# Minibinder design against a Vibrio lipid A acyltransferase

The target is a putative lipid A biosynthesis lauroyl/myristoyl acyltransferase (LABLAT, HtrB) from Vibrio.

Target sequence: MTDNHKLEKIAKRTRTFIRTPFLFKKCLASMIAPILHSTRYKIANQGLMRVFPDSQPEWRKKVSRAAAKQTLDNLMGICHLNALNFQSDDGLQQIIEHAKQGKGGVILCPHTGIYDAVTWYLNQQGVPTQTIFGAGKDGKRETENTIIEVVADELDIPFVERGNNSILGLVQSISKGNWIIFHMDLRSEGVATEFFGFETQIPATPFFIAQKLGCPAYLHHTLSSKGTQILSFTKLEPRDDLVGKARMEAEASMAMEYMEVVIRENPEQWIWHYNRWK

Starting binder: MSEEEKIEFLAEEIAEFMFEYFNGNPEEFEKFFSEFFDDDGDEFLEFIPDFLKYFLFDDGDDDESNKEFYKNLYKIFKELFKEFKKFLEERKK

Structure prediction before any mutation:
């Protein structure tokens, strides 16, 4: 039995799932959400206690249930982006004007709402946009890579090609007028910073690129409200008064503070069940 | 209500909802079912963990909560598969 036959079945099933009616997916979300909440509540509760130390246990359970449901609704919604309504703000118009001039840039955001919808939506608005995320080639992640490739192809969501996610590849892409989406709310080696008062690290890459190229950088988030995706974009003002490491740390702090506000104000829309604090 | 009875109740409710979605047409429901599940459901159950890893848990962690989540998911989808087959057989006539 060859691994190629197994991967072909996975690809076919991924396409079938994507093409399943939206209403069926909403049913699945409602069924899976209680399982997600109950089995990973220890993780969600620890995160909620870090961010809301004075919160009551019943409130944390309520938020965890709602966040589990929202997480699955977002997963199902990415399969049906053309059935969703979108609203945006003045920041989008700034990005569109940059794109008309052939300028690329970086966009930094948390995992709220349908967090991959921004890539699709910006392309619909004439802004060439790609998502960056880790995809393995080491054989341990071949199934995931197959699923990602099907998702990208079936849903018209461009991803940065695996060979081009180095700093050089991203610089070349942005210099050609492309925009790169960075999800910055998960721990990753890079710039030392704080998240909700706890020491952590996040990728240095978008800050380095914005500094090196002088390209625009935007803070972004998506919130889901009754089937509408509400997109917000705020320019990350460069800290030109600082240089080197100090500048990266200041700009990282600004990005983290932005995401903290979004999450504190919309706790039901963040991925608490993912162990960000490990 | 026991945990098994809760699972059976949810599976039956979802099956009834899906049947209504297909306007009570057993042939259309069976076509959808066969494309989404195989005859015994085992291949679908092998697919679900990898699919959900992409969307929910791409953290590379094999912790106990991941194992419990997939165990409970497997149990519920196996019962759902059983109820879908039962519901389809009852409606073919």
């Amino acid at each position: 039995m060859t691994d190629n036959h197994k991967l072909e079945k996975i690809a076919k099933r991924t396409r079938t799932f994507i093409r399943t009616p939206f209403l069926f997916k909403k049913c699945l979300a409602s069924m899976i959400a209680p399982i997600l909440h109950s089995t990973r509540y220890k993780i969600a509760n620890q995160g909620l206690m870090r961010v809301f130390p004075d919160s009551q246990p019943e409130w944390r359970k309520k938020v965890s249930r709602a966040a589990a449901k929202q997480t699955l609704d977002n997963l199902m919604g990415i399969c049906h982006l053309n059935a969703l309504n979108f609203q945006s703000d003045d920041g989008l118009q700034q990005i569109i004007e940059h794109a008309k001039q052939g300028k690329g840039g970086v966009i930094l955001c948390p995992h709220t709402g349908i967090y991959d919808a921004v890539t699709w939506y910006l392309n619909q608005q004439g802004v060439p946009t790609q998502t960056i995320f880790g995809a393995g080639k080491d054989g341990k992640r071949e199934t995931e890579n197959t699923i990602i490739e099907v998702v990208a192809d079936e849903l018209d969501i461009p991803f940065v090609e695996r060979g081009n996610n180095s700093i050089l590849g991203l610089v070349q892409s942005i210099s050609k007028g492309n925009w790169i989406i960075f999800h910055m709310d998960l721990r990753s080696e890079g710039v030392a910073t704080e998240f909700f008062g706890f020491e952590t690290q996040i990728p240095a890459t978008p800050f380095f690129i914005a500094q090196k190229l002088g390209c625009p950088a935007y803070l972004h988030h998506t919130l889901s409200s009754k089937g509408t995706q509400i997109l917000s974009f705020t320019k990350l003002e460069p800290r030109d008064d600082l240089v080197g490491k100090a500048r990266m740390e200041a700009e990282a702090s600004m990005a983290m503070e932005y995401m903290e506000v979004v999450i504190r104000e919309n706790p039901e829309q963040w991925i608490w069940h993912y162990n960000r604090w490990k | 209500m026991s945990e098994e009875e809760k699972i059976e109740f949810l599976a039956e409710e979802i099956a009834e909802f899906m049947f209504e979605y297909f306007n009570g047409n057993p042939e259309e429901f069976e076509k959808f079912f066969s494309e989404f599940f195989d005859d015994d459901g085992d291949e679908f159950l092998e697919f679900i963990p990898d699919f959900l890893k992409y969307f929910l848990f791409d953290d590379g962690d094999d912790d106990e909560s991941n194992k419990e989540f997939y165990k409970n998911l497997y149990k519920i989808f196996k019962e759902l598969f059983k109820e879908f087959k039962k519901f389809l057989e009852e409606r073919k006539k």

All structures and effects on binding described here come from computation, not experiment.

## Helix 3 and the surrounding positions

Round 1 makes the binder change F51→L and ranks about the same, so the starting design remains the template. In helix 3, F51 lies against target T14, F17 and I147, whereas leucine reaches only target F17. A smaller hydrophobic side chain appears sufficient here.

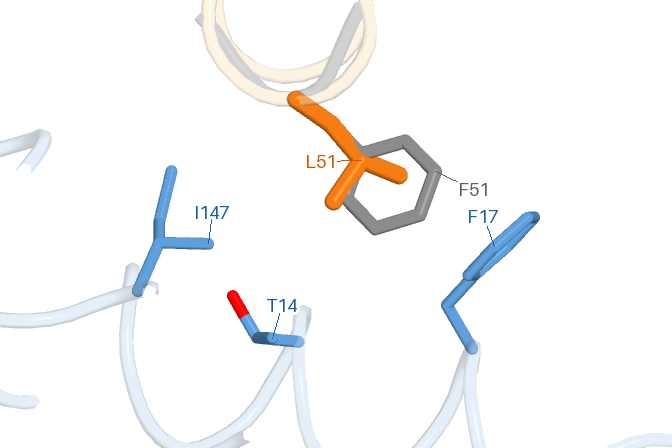
F51→L beside target T14, F17 and I147, with the old side chain gray, the new one orange and target residues blue. In every panel, a dashed line is a polar contact in that particular model; some don't hold up in repeat predictions, and the text doesn't count them.

Round 2 combines Y21→N, D38→R and F57→N, and predicted binding is weaker. In the template, Y21 of helix 1 meets target P21, loop residue D38 grazes target R13, and loop residue F57 rests against target L36 and R40. The variant cannot be placed reliably and is dropped. Losing two aromatic rings or bringing a positive charge near target R13 could each be responsible.

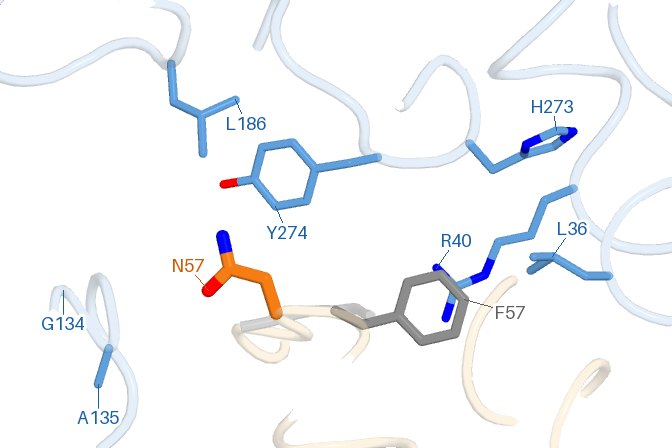
F57→N, with target residues including L36, R40, H273 and Y274.

With F51→E in round 3, the design ranks far worse and is discarded. No dependable bound structure emerges. Since leucine is tolerated, the likely problem is a charge in the largely nonpolar site formed by target T14, F17 and I147.

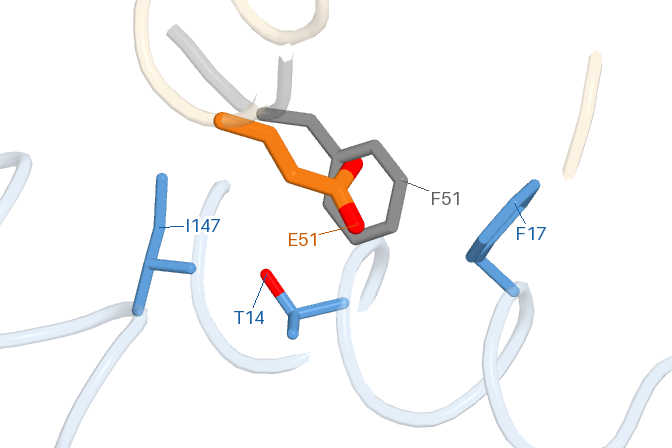
F51→E with target T14, F17 and I147.

## Helices 1 and 4

Round 4 introduces F22→Y, which ranks better and becomes the template. Neither ring at this helix 1 position makes consistent contact with the target, although binder F17 gains contacts with target P21 and F24. The added hydroxyl may act indirectly on how the helix sits.

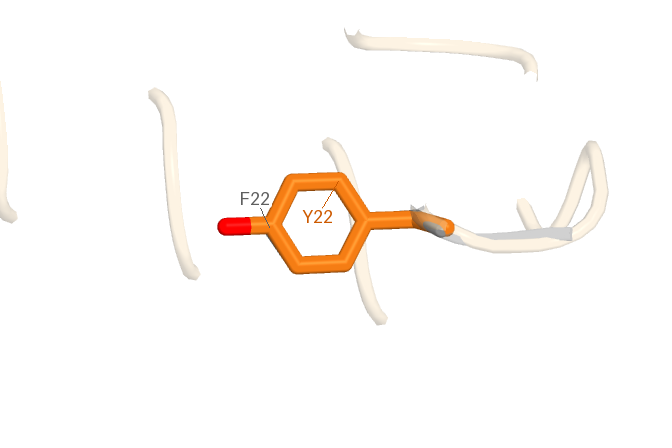
F22→Y, with the old binder overlaid on the new pose and no target residue near enough to draw.

Round 5 tests F69→H, and predicted binding is far weaker, so phenylalanine stays. In helix 4, F69 nestles among target I32, I35 and L36, while the histidine variant has no reliable placement. The smaller, more polar ring is probably a poor match for this aliphatic patch.

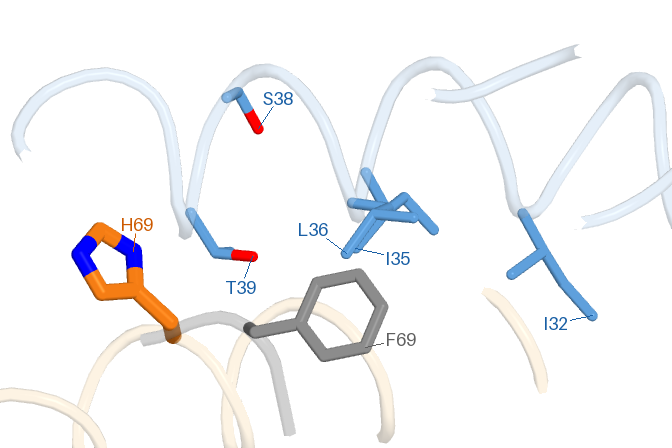
F69→H with target I32, I35, L36, S38 and T39.

## Helix 1 and the loops flanking helix 3

Round 6 brings L10→P, P49→M and D59→W, with little effect on rank, and the template stands. Binder D59 forms a salt bridge with target R40, touches target Y274 and has a backbone hydrogen bond with target K278. Tryptophan instead lies against target T71, I271, H273 and Y274. Proline at position 10 loosens the contact with target M31, and position 49 has no lasting contact in either form. The binder shifts on the target, and gains and losses may cancel.

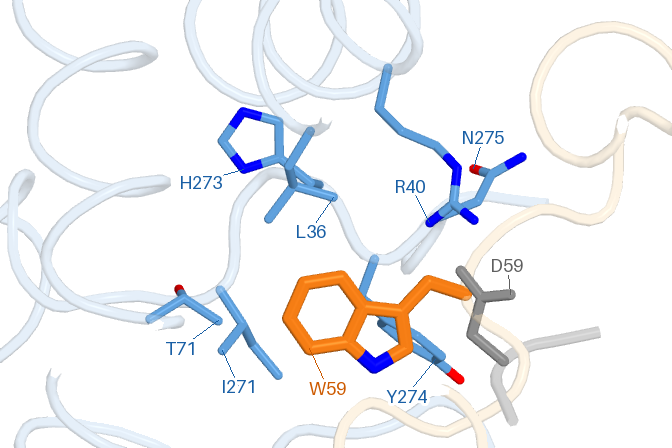
D59→W, with target residues including R40, T71, I271, H273 and Y274.

In round 7, F47→W and D59→P together improve the modelled interface, and both enter the template. Where F47 has no stable contact, W47 reaches target R13, T14 and F17 and hydrogen-bonds to T14. P59 gives up the aspartate's polar interactions and only brushes target R40 and Y274. The larger indole, with its hydrogen-bond donor, may help, as may a loop stiffened by proline, but the two effects are not separated.

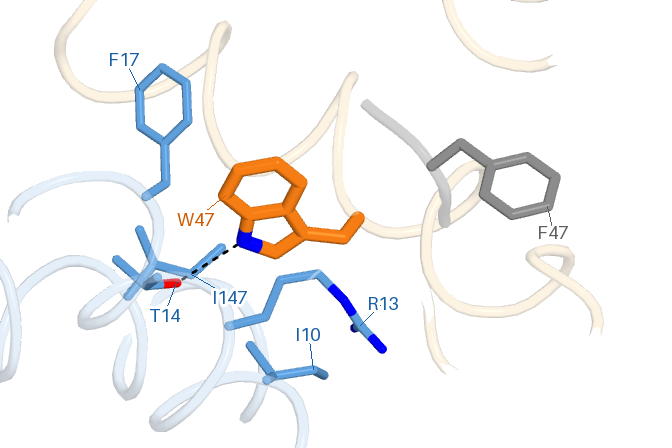
F47→W with target I10, R13, T14, F17 and I147, the old binder overlaid on the new pose.

Round 8 pairs L10→M with F57→M, leaving predicted binding essentially unchanged, and neither is kept. Either residue at position 10 meets target M31. F57 has no persistent contact in this template, while M57 reaches target H111, I271 and Y274. Added contacts evidently need not raise the rank.

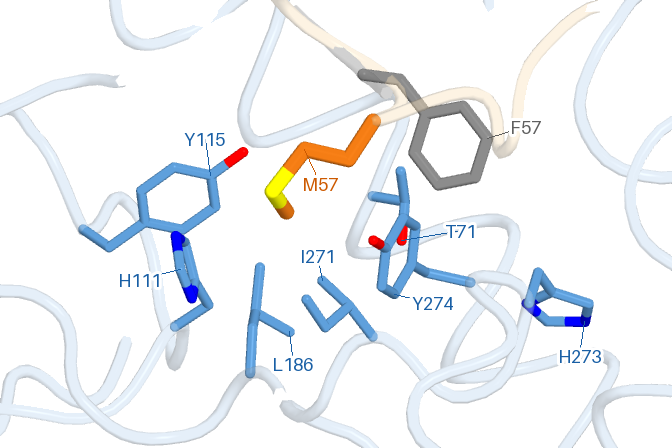
F57→M, with target residues including H111, I271 and Y274.

## The helical faces and adjoining loops

After F77→R in round 9, the modelled interface deteriorates and the change is rejected. F77 in helix 4 sits against target L28 and I32, whereas arginine finds no steady partner. Binder F36, F44 and F51 also lose interactions with target R13 or T14. As at position 69, the aliphatic surface seems to prefer a nonpolar side chain.

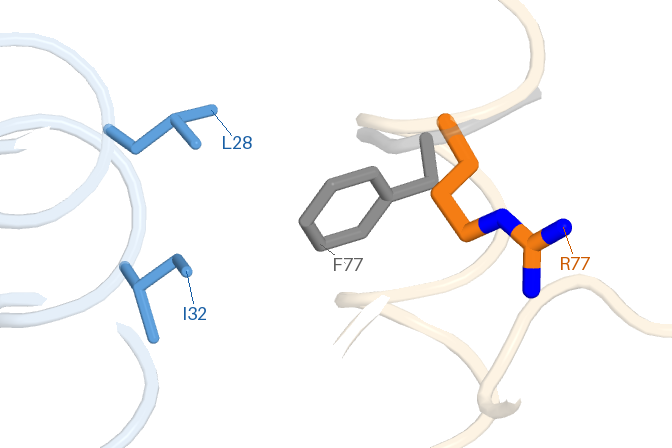
F77→R with target L28 and I32.

Round 10, D38→E with F55→Y, ranks worse, leaving the template as it is. E38 keeps the salt bridge to target R13 and adds contact with target K9. In helix 3, Y55 trades target V151 for L75 and I78, retaining a backbone hydrogen bond with target Y115. Binder F36 loses its backbone hydrogen bond with target R13. That loss, or a hydroxyl among nonpolar neighbours, could contribute, but neither change is tested alone.

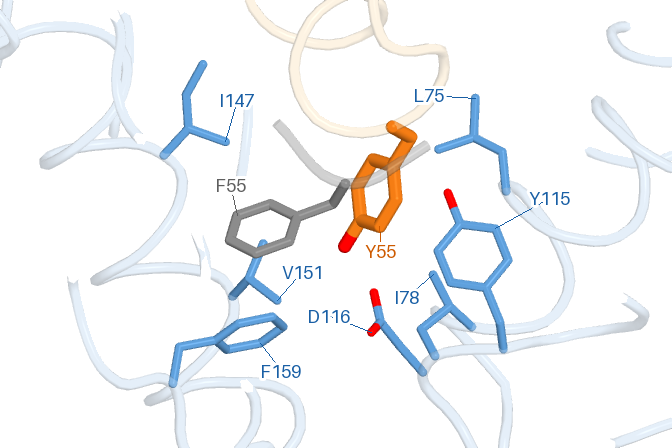
F55→Y, with target residues including L75, I78, Y115 and V151.

Round 11 applies E35→W, D61→N and F84→L; predicted binding is far weaker, and none is retained. E35 in helix 2 contacts target K12 and T16 and hydrogen-bonds to T16. Tryptophan loses that bond, covering target R13, T16 and F17 and making a backbone hydrogen bond with R13. N61 gains a faint contact with target K278, and L84 loses one with target F24. The bulky indole may disturb its neighbours, since binder F32 and F44 also lose contacts, but the cause remains uncertain.

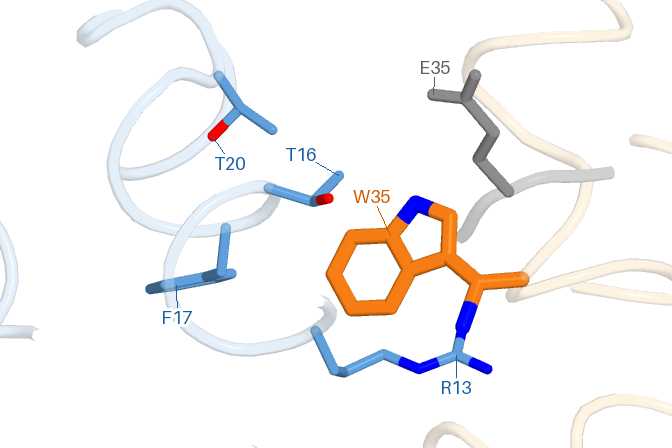
E35→W with target R13, T16, F17 and T20, the old binder overlaid on the new pose.

The round 12 changes, F17→Y, D58→S and D61→I, rank worse and are set aside. Binder F17 in helix 1 spans target P21, L23 and F24, but tyrosine misses F24. In the loop, S58 engages target Y274 more fully than aspartate does, and I61 newly skims target N275. Poorer hydrophobic packing or the removal of two negative charges might explain the decline.

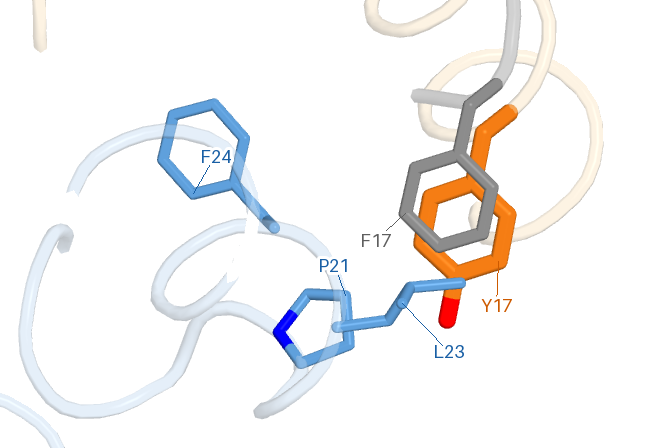
Binder F17→Y with target P21, L23 and F24.

## Helix 3 and the interface margins

Round 13 makes the loop change F44→R, and predicted binding is stronger, giving a new template. F44 leans on target R13, whereas arginine has no consistent target contact. Binder D40 gains a salt bridge with target K9, binder I48 a backbone hydrogen bond with target R13, and binder F36 a contact with target F24. Meanwhile W47 loses its contacts with target R13 and F17 and its hydrogen bond to T14. The benefit probably comes from rearranging the loop.

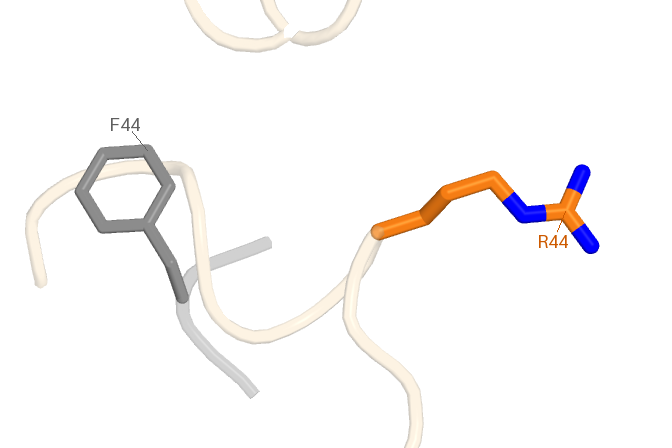
F44→R, with the old binder overlaid on the new pose and no target residue within drawing range.

With I7→M, F55→A and D63→E in round 14, the modelled interface improves, and all three are kept. A55 retains the phenylalanine's contact with target L75 and adds a backbone hydrogen bond with target Y274. Binder D58 and G60 gain hydrogen bonds with target N275. Position 7 still only grazes target M31, and position 63 stays without a regular partner. A small residue at 55 may let the following loop settle against the target, though its contribution is not isolated.

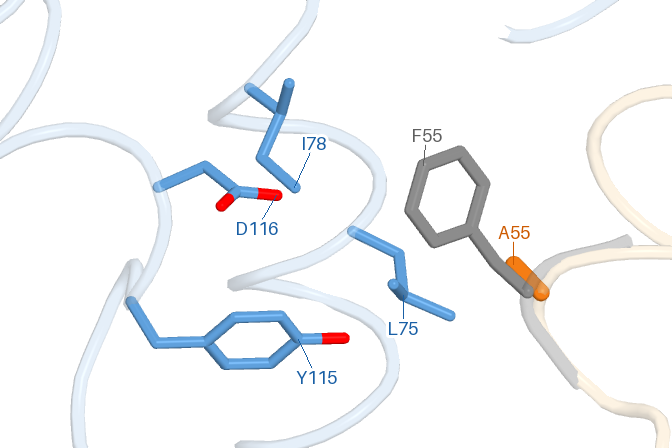
F55→A with target L75, I78, Y115 and D116.

## The whole interface

The round 14 design is the best overall and ranks far better than the start, with a confidently predicted interface. It carries I7→M, F22→Y, F44→R, F47→W, F55→A, D59→P and D63→E.

Final binder: MSEEEKMEFLAEEIAEFMFEYYNGNPEEFEKFFSEFFDDDGDERLEWIPDFLKYALFDPGDDEESNKEFYKNLYKIFKELFKEFKKFLEERKK

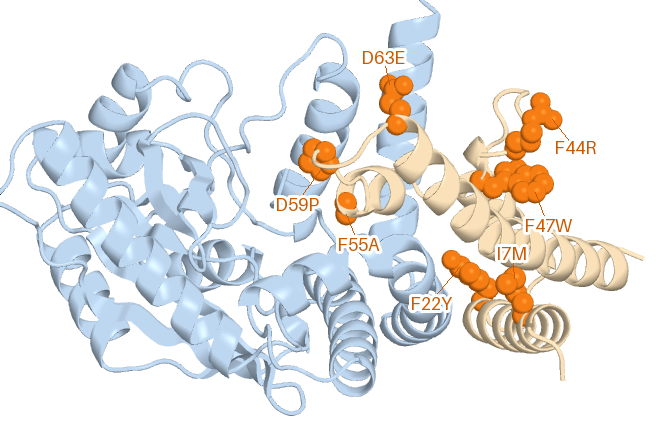
The final complex, with the target pale blue, the binder pale orange and side chains that differ from the start as orange spheres.

The predictions favor a broad hydrophobic face on the binder. Its F69, L73, I76 and F77 cover the target's aliphatic stretch from L28 to L36, while binder I14, F17, M18 and Y21 cover target P21 to C27. Binder F36, F51 and L52 surround target F17, and position 51 accepts either phenylalanine or leucine.

Around this face, the models favor acidic side chains: binder E35, D40, D50 and D58 pair with target T16, K9, R13 and N275, respectively. They also favor tyrosine at 22 and arginine at 44, apparently indirectly, and, within combined changes, tryptophan at 47, alanine at 55 and proline at 59.

The clearest changes to avoid put charged or polar side chains into the hydrophobic face, namely glutamate at 51, histidine at 69 and arginine at 77. Tyrosine at 17 or 55, asparagine at 21 or 57 and tryptophan at 35 are also suspect, though each is disfavored only alongside other changes.